Designing a minibinder for a putative phage metallopeptidase

The target is a putative phage metallopeptidase domain-containing protein.

Target sequence: MKFESAEDIQKRMRFIVEKTGLGYINPRKIICYRSFETSTRARARIWAFPKIWQDALKVEPHYIIEVISEKFDRLNQSEKDRTLIHELLHIPKNFSGALLPHRTKGRAINSRVIDYLYARLER

Starting binder: AISFRKIDEEFIAEFQEAFRNAKNRREKIAVLRRFRRDLEDGYDLSEEDIYDIILIIAIMFSDDSYEYD

Every structure and every verdict on binding here comes from computation, not measurement.

What happens when the starting binder, our template, takes the swaps Arg25Leu and Glu67Thr? The variant ranks far worse. Arg25 forms a salt bridge with target Asp55, and Glu67 with target Arg45. Losing these pairings may matter, but the variant cannot be placed reliably, and neither swap can be blamed alone.

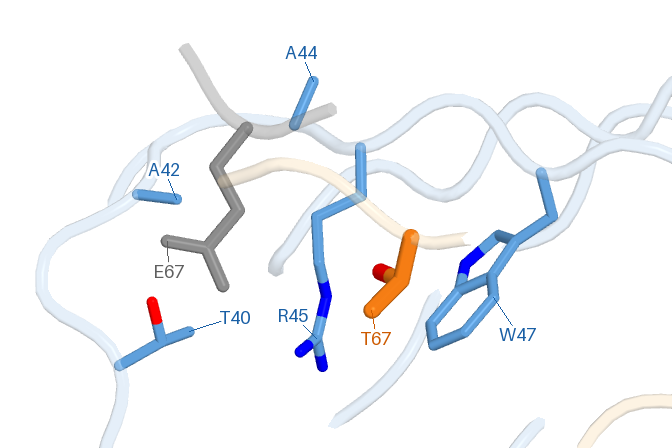
Glu67Thr overlaid on the template's pose, with the old side chain gray, the new one orange, and target residues including Thr40, Ala42 and Arg45 blue. Only one of the repeated predictions is pictured each time, with dashes for its possible hydrogen bonds; a bond that most other predictions lack is treated as absent in the text.

How do Arg5Ile and Ala58Gly fare? The ranking hardly moves, so the template stays. Ile5 removes a like charge near target Lys2, while Gly58 only grazes target Phe49, Pro50 and Trp53, where alanine sits snugly. The effects may cancel, or both may be small.

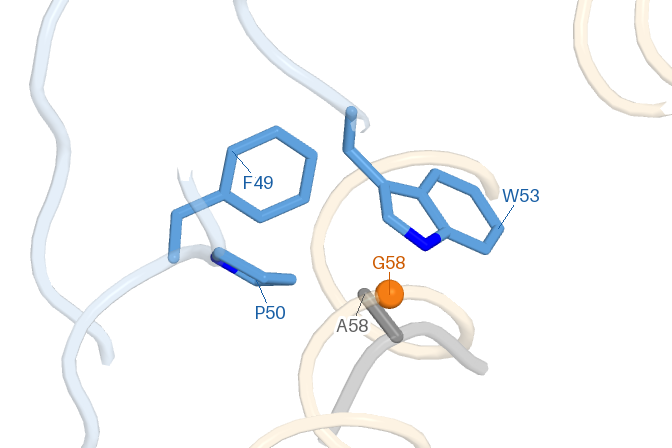
Ala58Gly beside target Phe49, Pro50 and Trp53.

What about Ile54Leu? It brings a large predicted loss. From the binder's third helix, Ile54 rests against target Phe49, Trp53 and Leu57, whereas leucine yields no dependable pose. Since both are hydrophobic and equal in size, shape probably matters here.

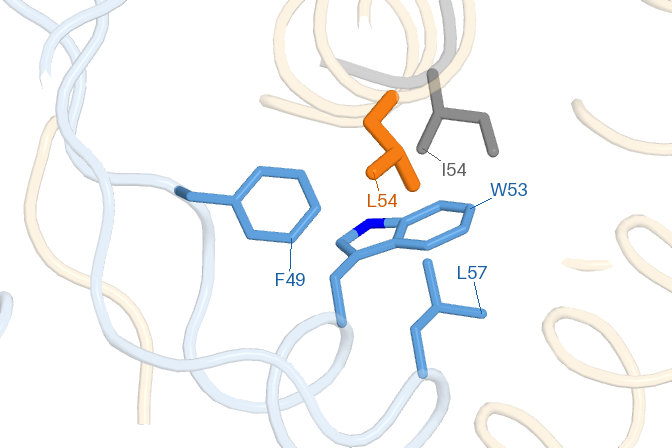
Ile54Leu with target Phe49, Trp53 and Leu57.

Where do Arg5Lys and Ala58Met take us? The modelled interaction gets weaker. Lys5 finds no lasting partner, and Met58 keeps target Pro50 and Trp53 but loses Phe49. Binder Phe35 also leaves Trp53. Methionine may be too long, though it is not tested alone.

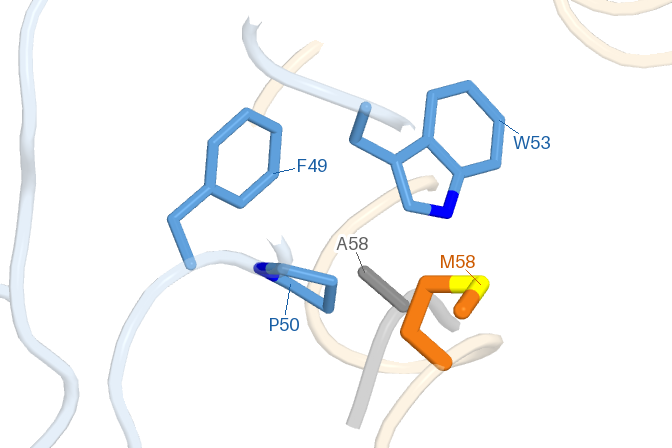
Ala58Met facing target Phe49, Pro50 and Trp53.

What does Ile59Val do? It ranks about the same and is not kept. Valine holds on to target Trp47 and Ile64 while trading Phe3 for Tyr33, so one aromatic neighbor may substitute for another.

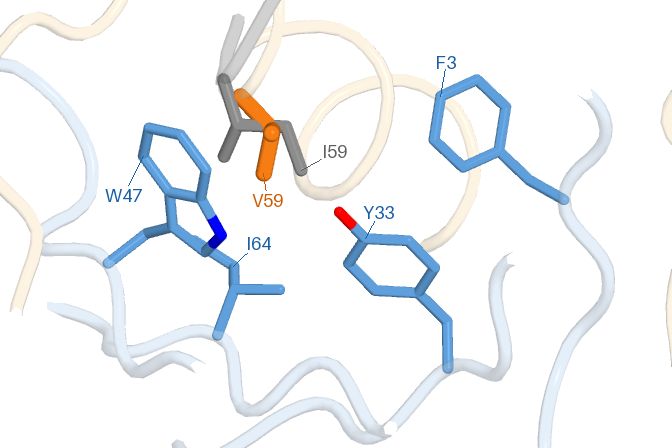
Ile59Val among target Phe3, Tyr33, Trp47 and Ile64.

And if Arg33His comes with Asp52Tyr? The variant is predicted to bind far worse. Template Arg33 hydrogen-bonds to the target backbone at Asp55 and Ala56, while binder Asp52 just brushes target Ile31. Histidine may lack the reach, or tyrosine may crowd the site; with no trustworthy pose, we cannot tell.

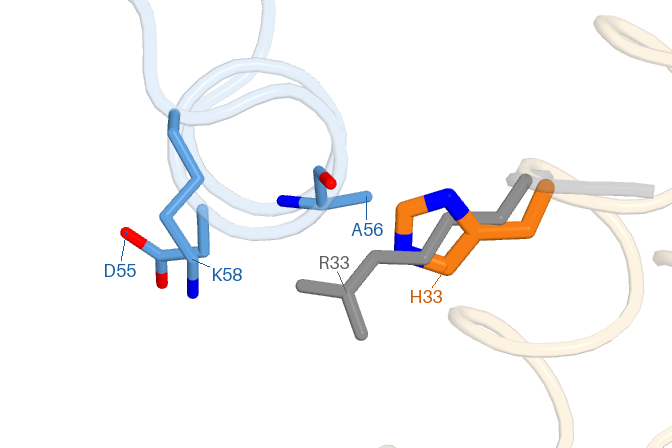
Arg33His near target Asp55, Ala56 and Lys58.

How does the binder take Ile29Ser? It ranks far worse, and its placement becomes uncertain. Ile29, in the second helix, lies against target Ile52 and Ala56. A small polar serine presumably cannot cover that nonpolar surface.

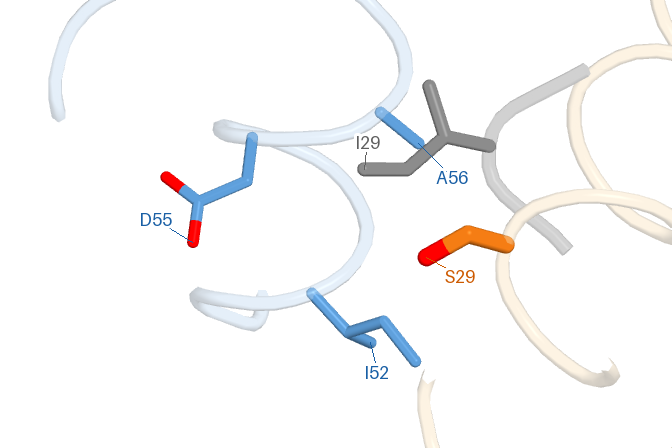
Ile29Ser opposite target Ile52, Asp55 and Ala56.

What follows from Ile56Met? Predicted binding is essentially unchanged, and Ile56 stays. Either side chain leans on target Phe3 and Tyr33, suggesting that these rings accept more than one hydrophobic shape.

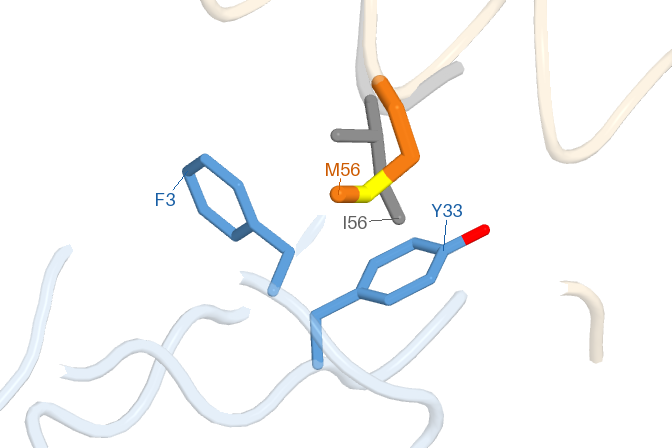
Ile56Met alongside target Phe3 and Tyr33.

What would you expect of Phe4Leu? It gives a predicted gain and becomes the template. In the binder's opening loop, Phe4 only skims target Phe3, and Leu4 has no persistent target contact. The contacts do not explain this result.

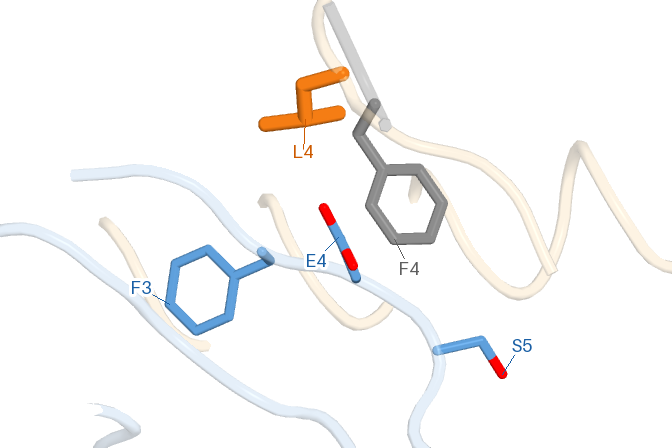
Phe4Leu near target Phe3, Glu4 and Ser5.

What comes of the charge reversals Arg36Glu and Asp64Arg? The modelled interaction gets much weaker. Binder position 36 still meets target Leu57, and position 64 remains loosely engaged, now also brushing target Gly97 and Ala98. Elsewhere, hydrogen bonds from binder Arg33 to target Asp55 and from binder Asp52 to target Tyr33 disappear. The altered charges may unsettle the fit, but their roles are unresolved.

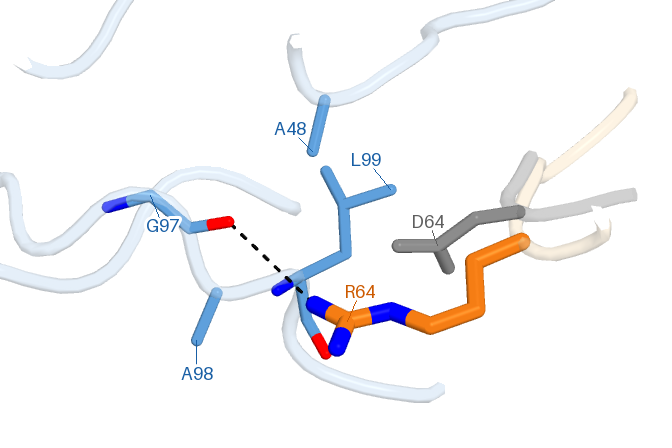
Asp64Arg with target Ala48, Gly97, Ala98 and Leu99.

How about Ser62Asp with Glu67Asp? This pair ranks worse. Binder position 62 shifts from target Trp47 to Pro50. Asp67 retains the salt bridge to target Arg45 but loses Thr40 and Ala42, and binder Tyr68 loses its backbone hydrogen bond to target Arg43. Together, the swaps may loosen the binder's terminal strand.

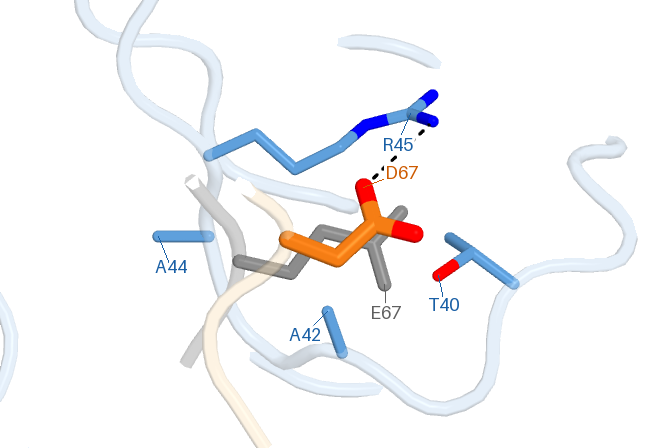
Glu67Asp beside target Thr40, Ala42 and Arg45.

What do Leu32Ile and Ala58Pro do together? The variant is predicted to bind better, and both swaps join Leu4 in the template. Ile32 keeps target Ile52, Trp53 and Ala56 and adds Leu57. Proline often disrupts helices, yet Pro58 preserves alanine's contacts with target Phe49, Pro50 and Trp53. Binder Ile57 now reaches Trp53 too. Fuller hydrophobic packing may outweigh the hydrogen bonds lost elsewhere, though neither swap earns the credit alone.

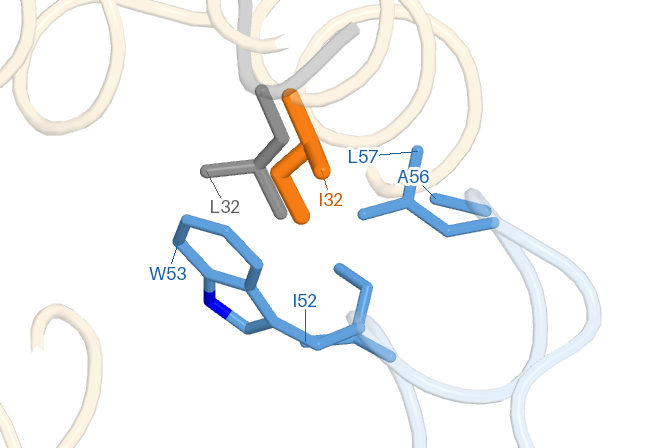
Leu32Ile facing target Ile52, Trp53, Ala56 and Leu57.

Where does Arg33Phe land? It ranks far below the template, with no reliable placement. Arginine touches target Ala56 and donates a hydrogen bond to its backbone. A phenyl ring cannot supply that bond, which plausibly contributes.

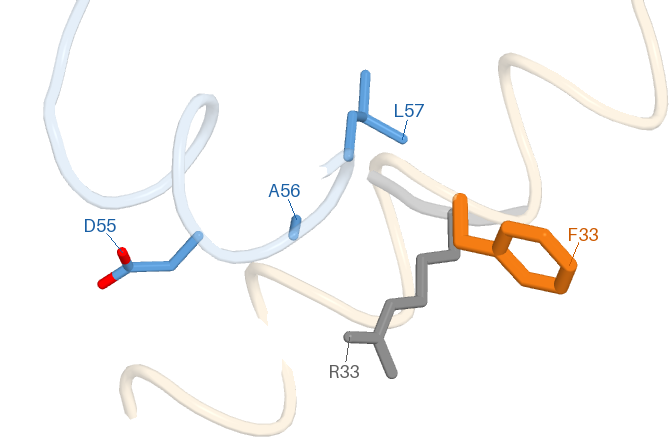
Arg33Phe overlaid on the template's pose, near target Asp55, Ala56 and Leu57.

What if we combine Ile54Tyr and Tyr68Trp? The predicted loss is large. Tyr54 retains target Leu57 but gives up Phe49 and Trp53. Trp68 keeps its backbone pairing and target His86, but no longer nestles against Arg43 or Thr83. Either larger side chain may fit poorly, and the leucine result already suggests that position 54 is selective.

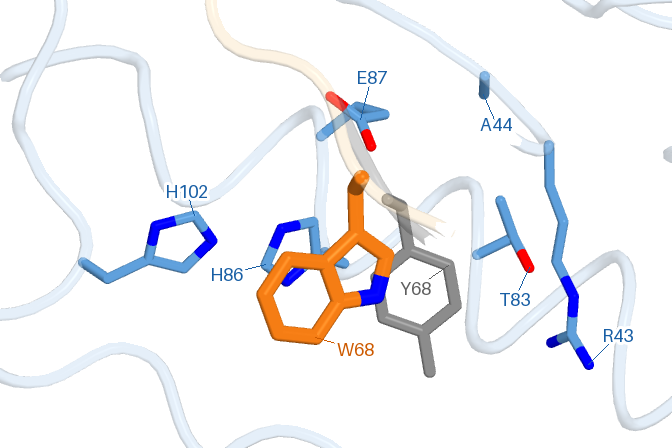
Tyr68Trp among target Arg43, Ala44, Thr83 and His86.

What is the effect of Tyr66Gly? The ranking stays about level, and the template keeps tyrosine. Tyr66 pairs with the backbone of target Ile46 and lies against His90, Leu99, Leu100 and Pro101, whereas glycine merely grazes Ile46 and Trp47. Why losing so much costs so little is not apparent from the contacts.

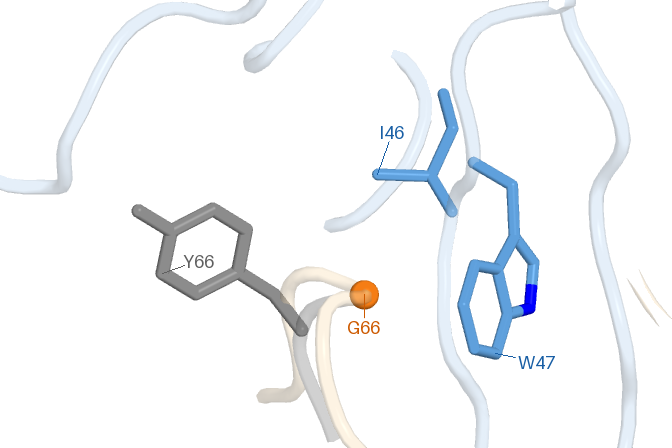
Tyr66Gly, with the template overlaid on the variant's pose, beside target Ile46 and Trp47.

How do Arg33Asn and Asp64Ile turn out? The variant is predicted to bind much worse. Asn33 loses the hydrogen bond to target Ala56, Ile64 only skims target Trp47, and binder Ile54 comes away from target Phe49 and Leu57. Every replacement of Arg33 so far accompanies a large loss, suggesting that its reach matters, although Ile64 may contribute here.

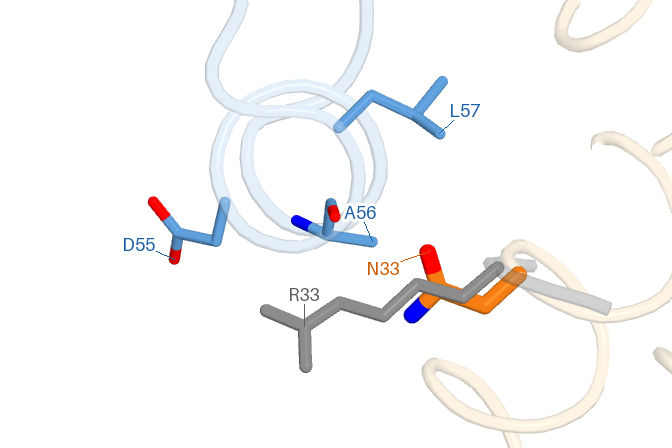
Arg33Asn opposite target Asp55, Ala56 and Leu57.

What about Ile2Val with Arg25Tyr? The modelled interaction holds steady, and neither is adopted. Binder position 2 still brushes target Ser5. Tyr25 stays against target Ile52 and replaces the salt bridge to Asp55 with a hydrogen bond, so a neutral polar partner may suffice.

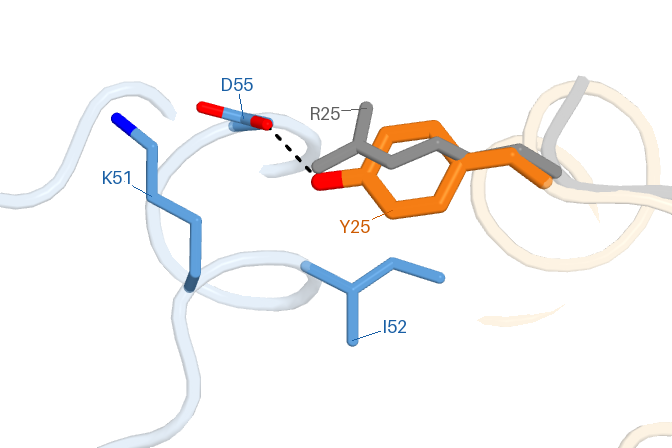
Arg25Tyr with target Lys51, Ile52 and Asp55.

What happens with Ala1Gly and Leu55Val? The result is a predicted loss. Binder position 1 remains in faint contact with target Ser5. Val55 keeps target Ile31 and gains Ile64 but loses Phe49 and His62, while binder Ile59 leaves target Phe3. Valine's shorter reach seems the likelier cause, though it is not isolated.

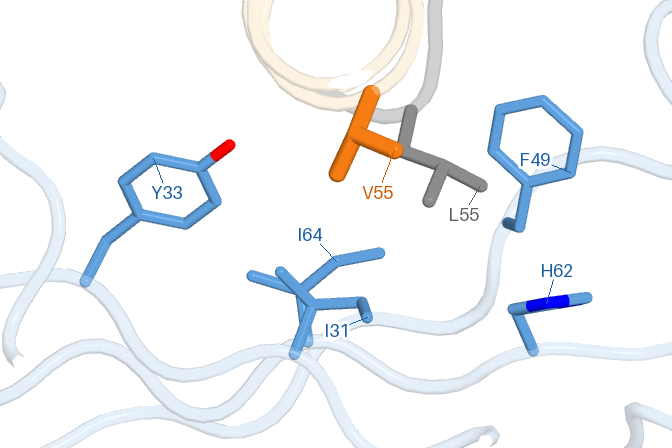
Leu55Val among target Ile31, Phe49, His62 and Ile64.

The best design overall carries Phe4Leu, Leu32Ile and Ala58Pro. It ranks far better than the start, and its interface is predicted with confidence.

Final binder: AISLRKIDEEFIAEFQEAFRNAKNRREKIAVIRRFRRDLEDGYDLSEEDIYDIILIIPIMFSDDSYEYD

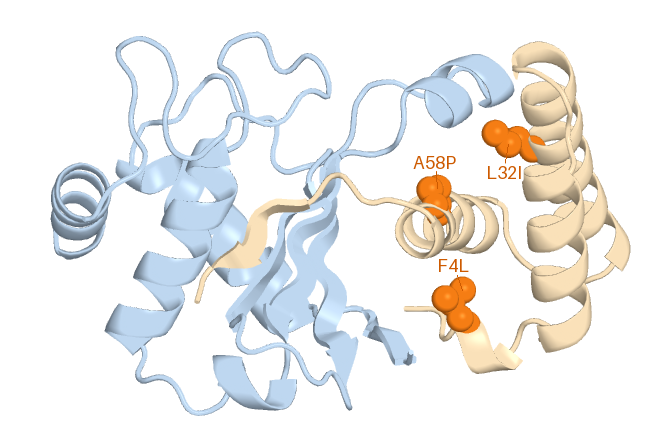
The final complex, with the target pale blue, the binder pale orange, and side chains that differ from the start as orange spheres.

So what does this target want? The predictions favor closely fitted hydrophobic side chains over its Phe49, Pro50, Ile52, Trp53, Ala56 and Leu57. On the binder, that means isoleucine at 29 and 54, leucine at 55, and Ile32 together with Pro58. Positions 56 and 59 tolerate the similar hydrophobic residues tried, and leucine is preferred at 4 for reasons unexplained.

Around that patch, they favor binder Arg33 reaching the target backbone at Ala56, and a side chain at 25 that can bond with target Asp55. In the binder's strand, they appear to favor Glu67 against target Arg45 and Tyr68 paired with target Arg43 and Ala44, while the ring at 66 seems dispensable. They argue against a small polar residue at 29, reshaping 54 or replacing Arg33, and, less certainly because the swaps come in pairs, against a long side chain at 58, shortening 55 or 67, or reversing the charges at 36 and 64.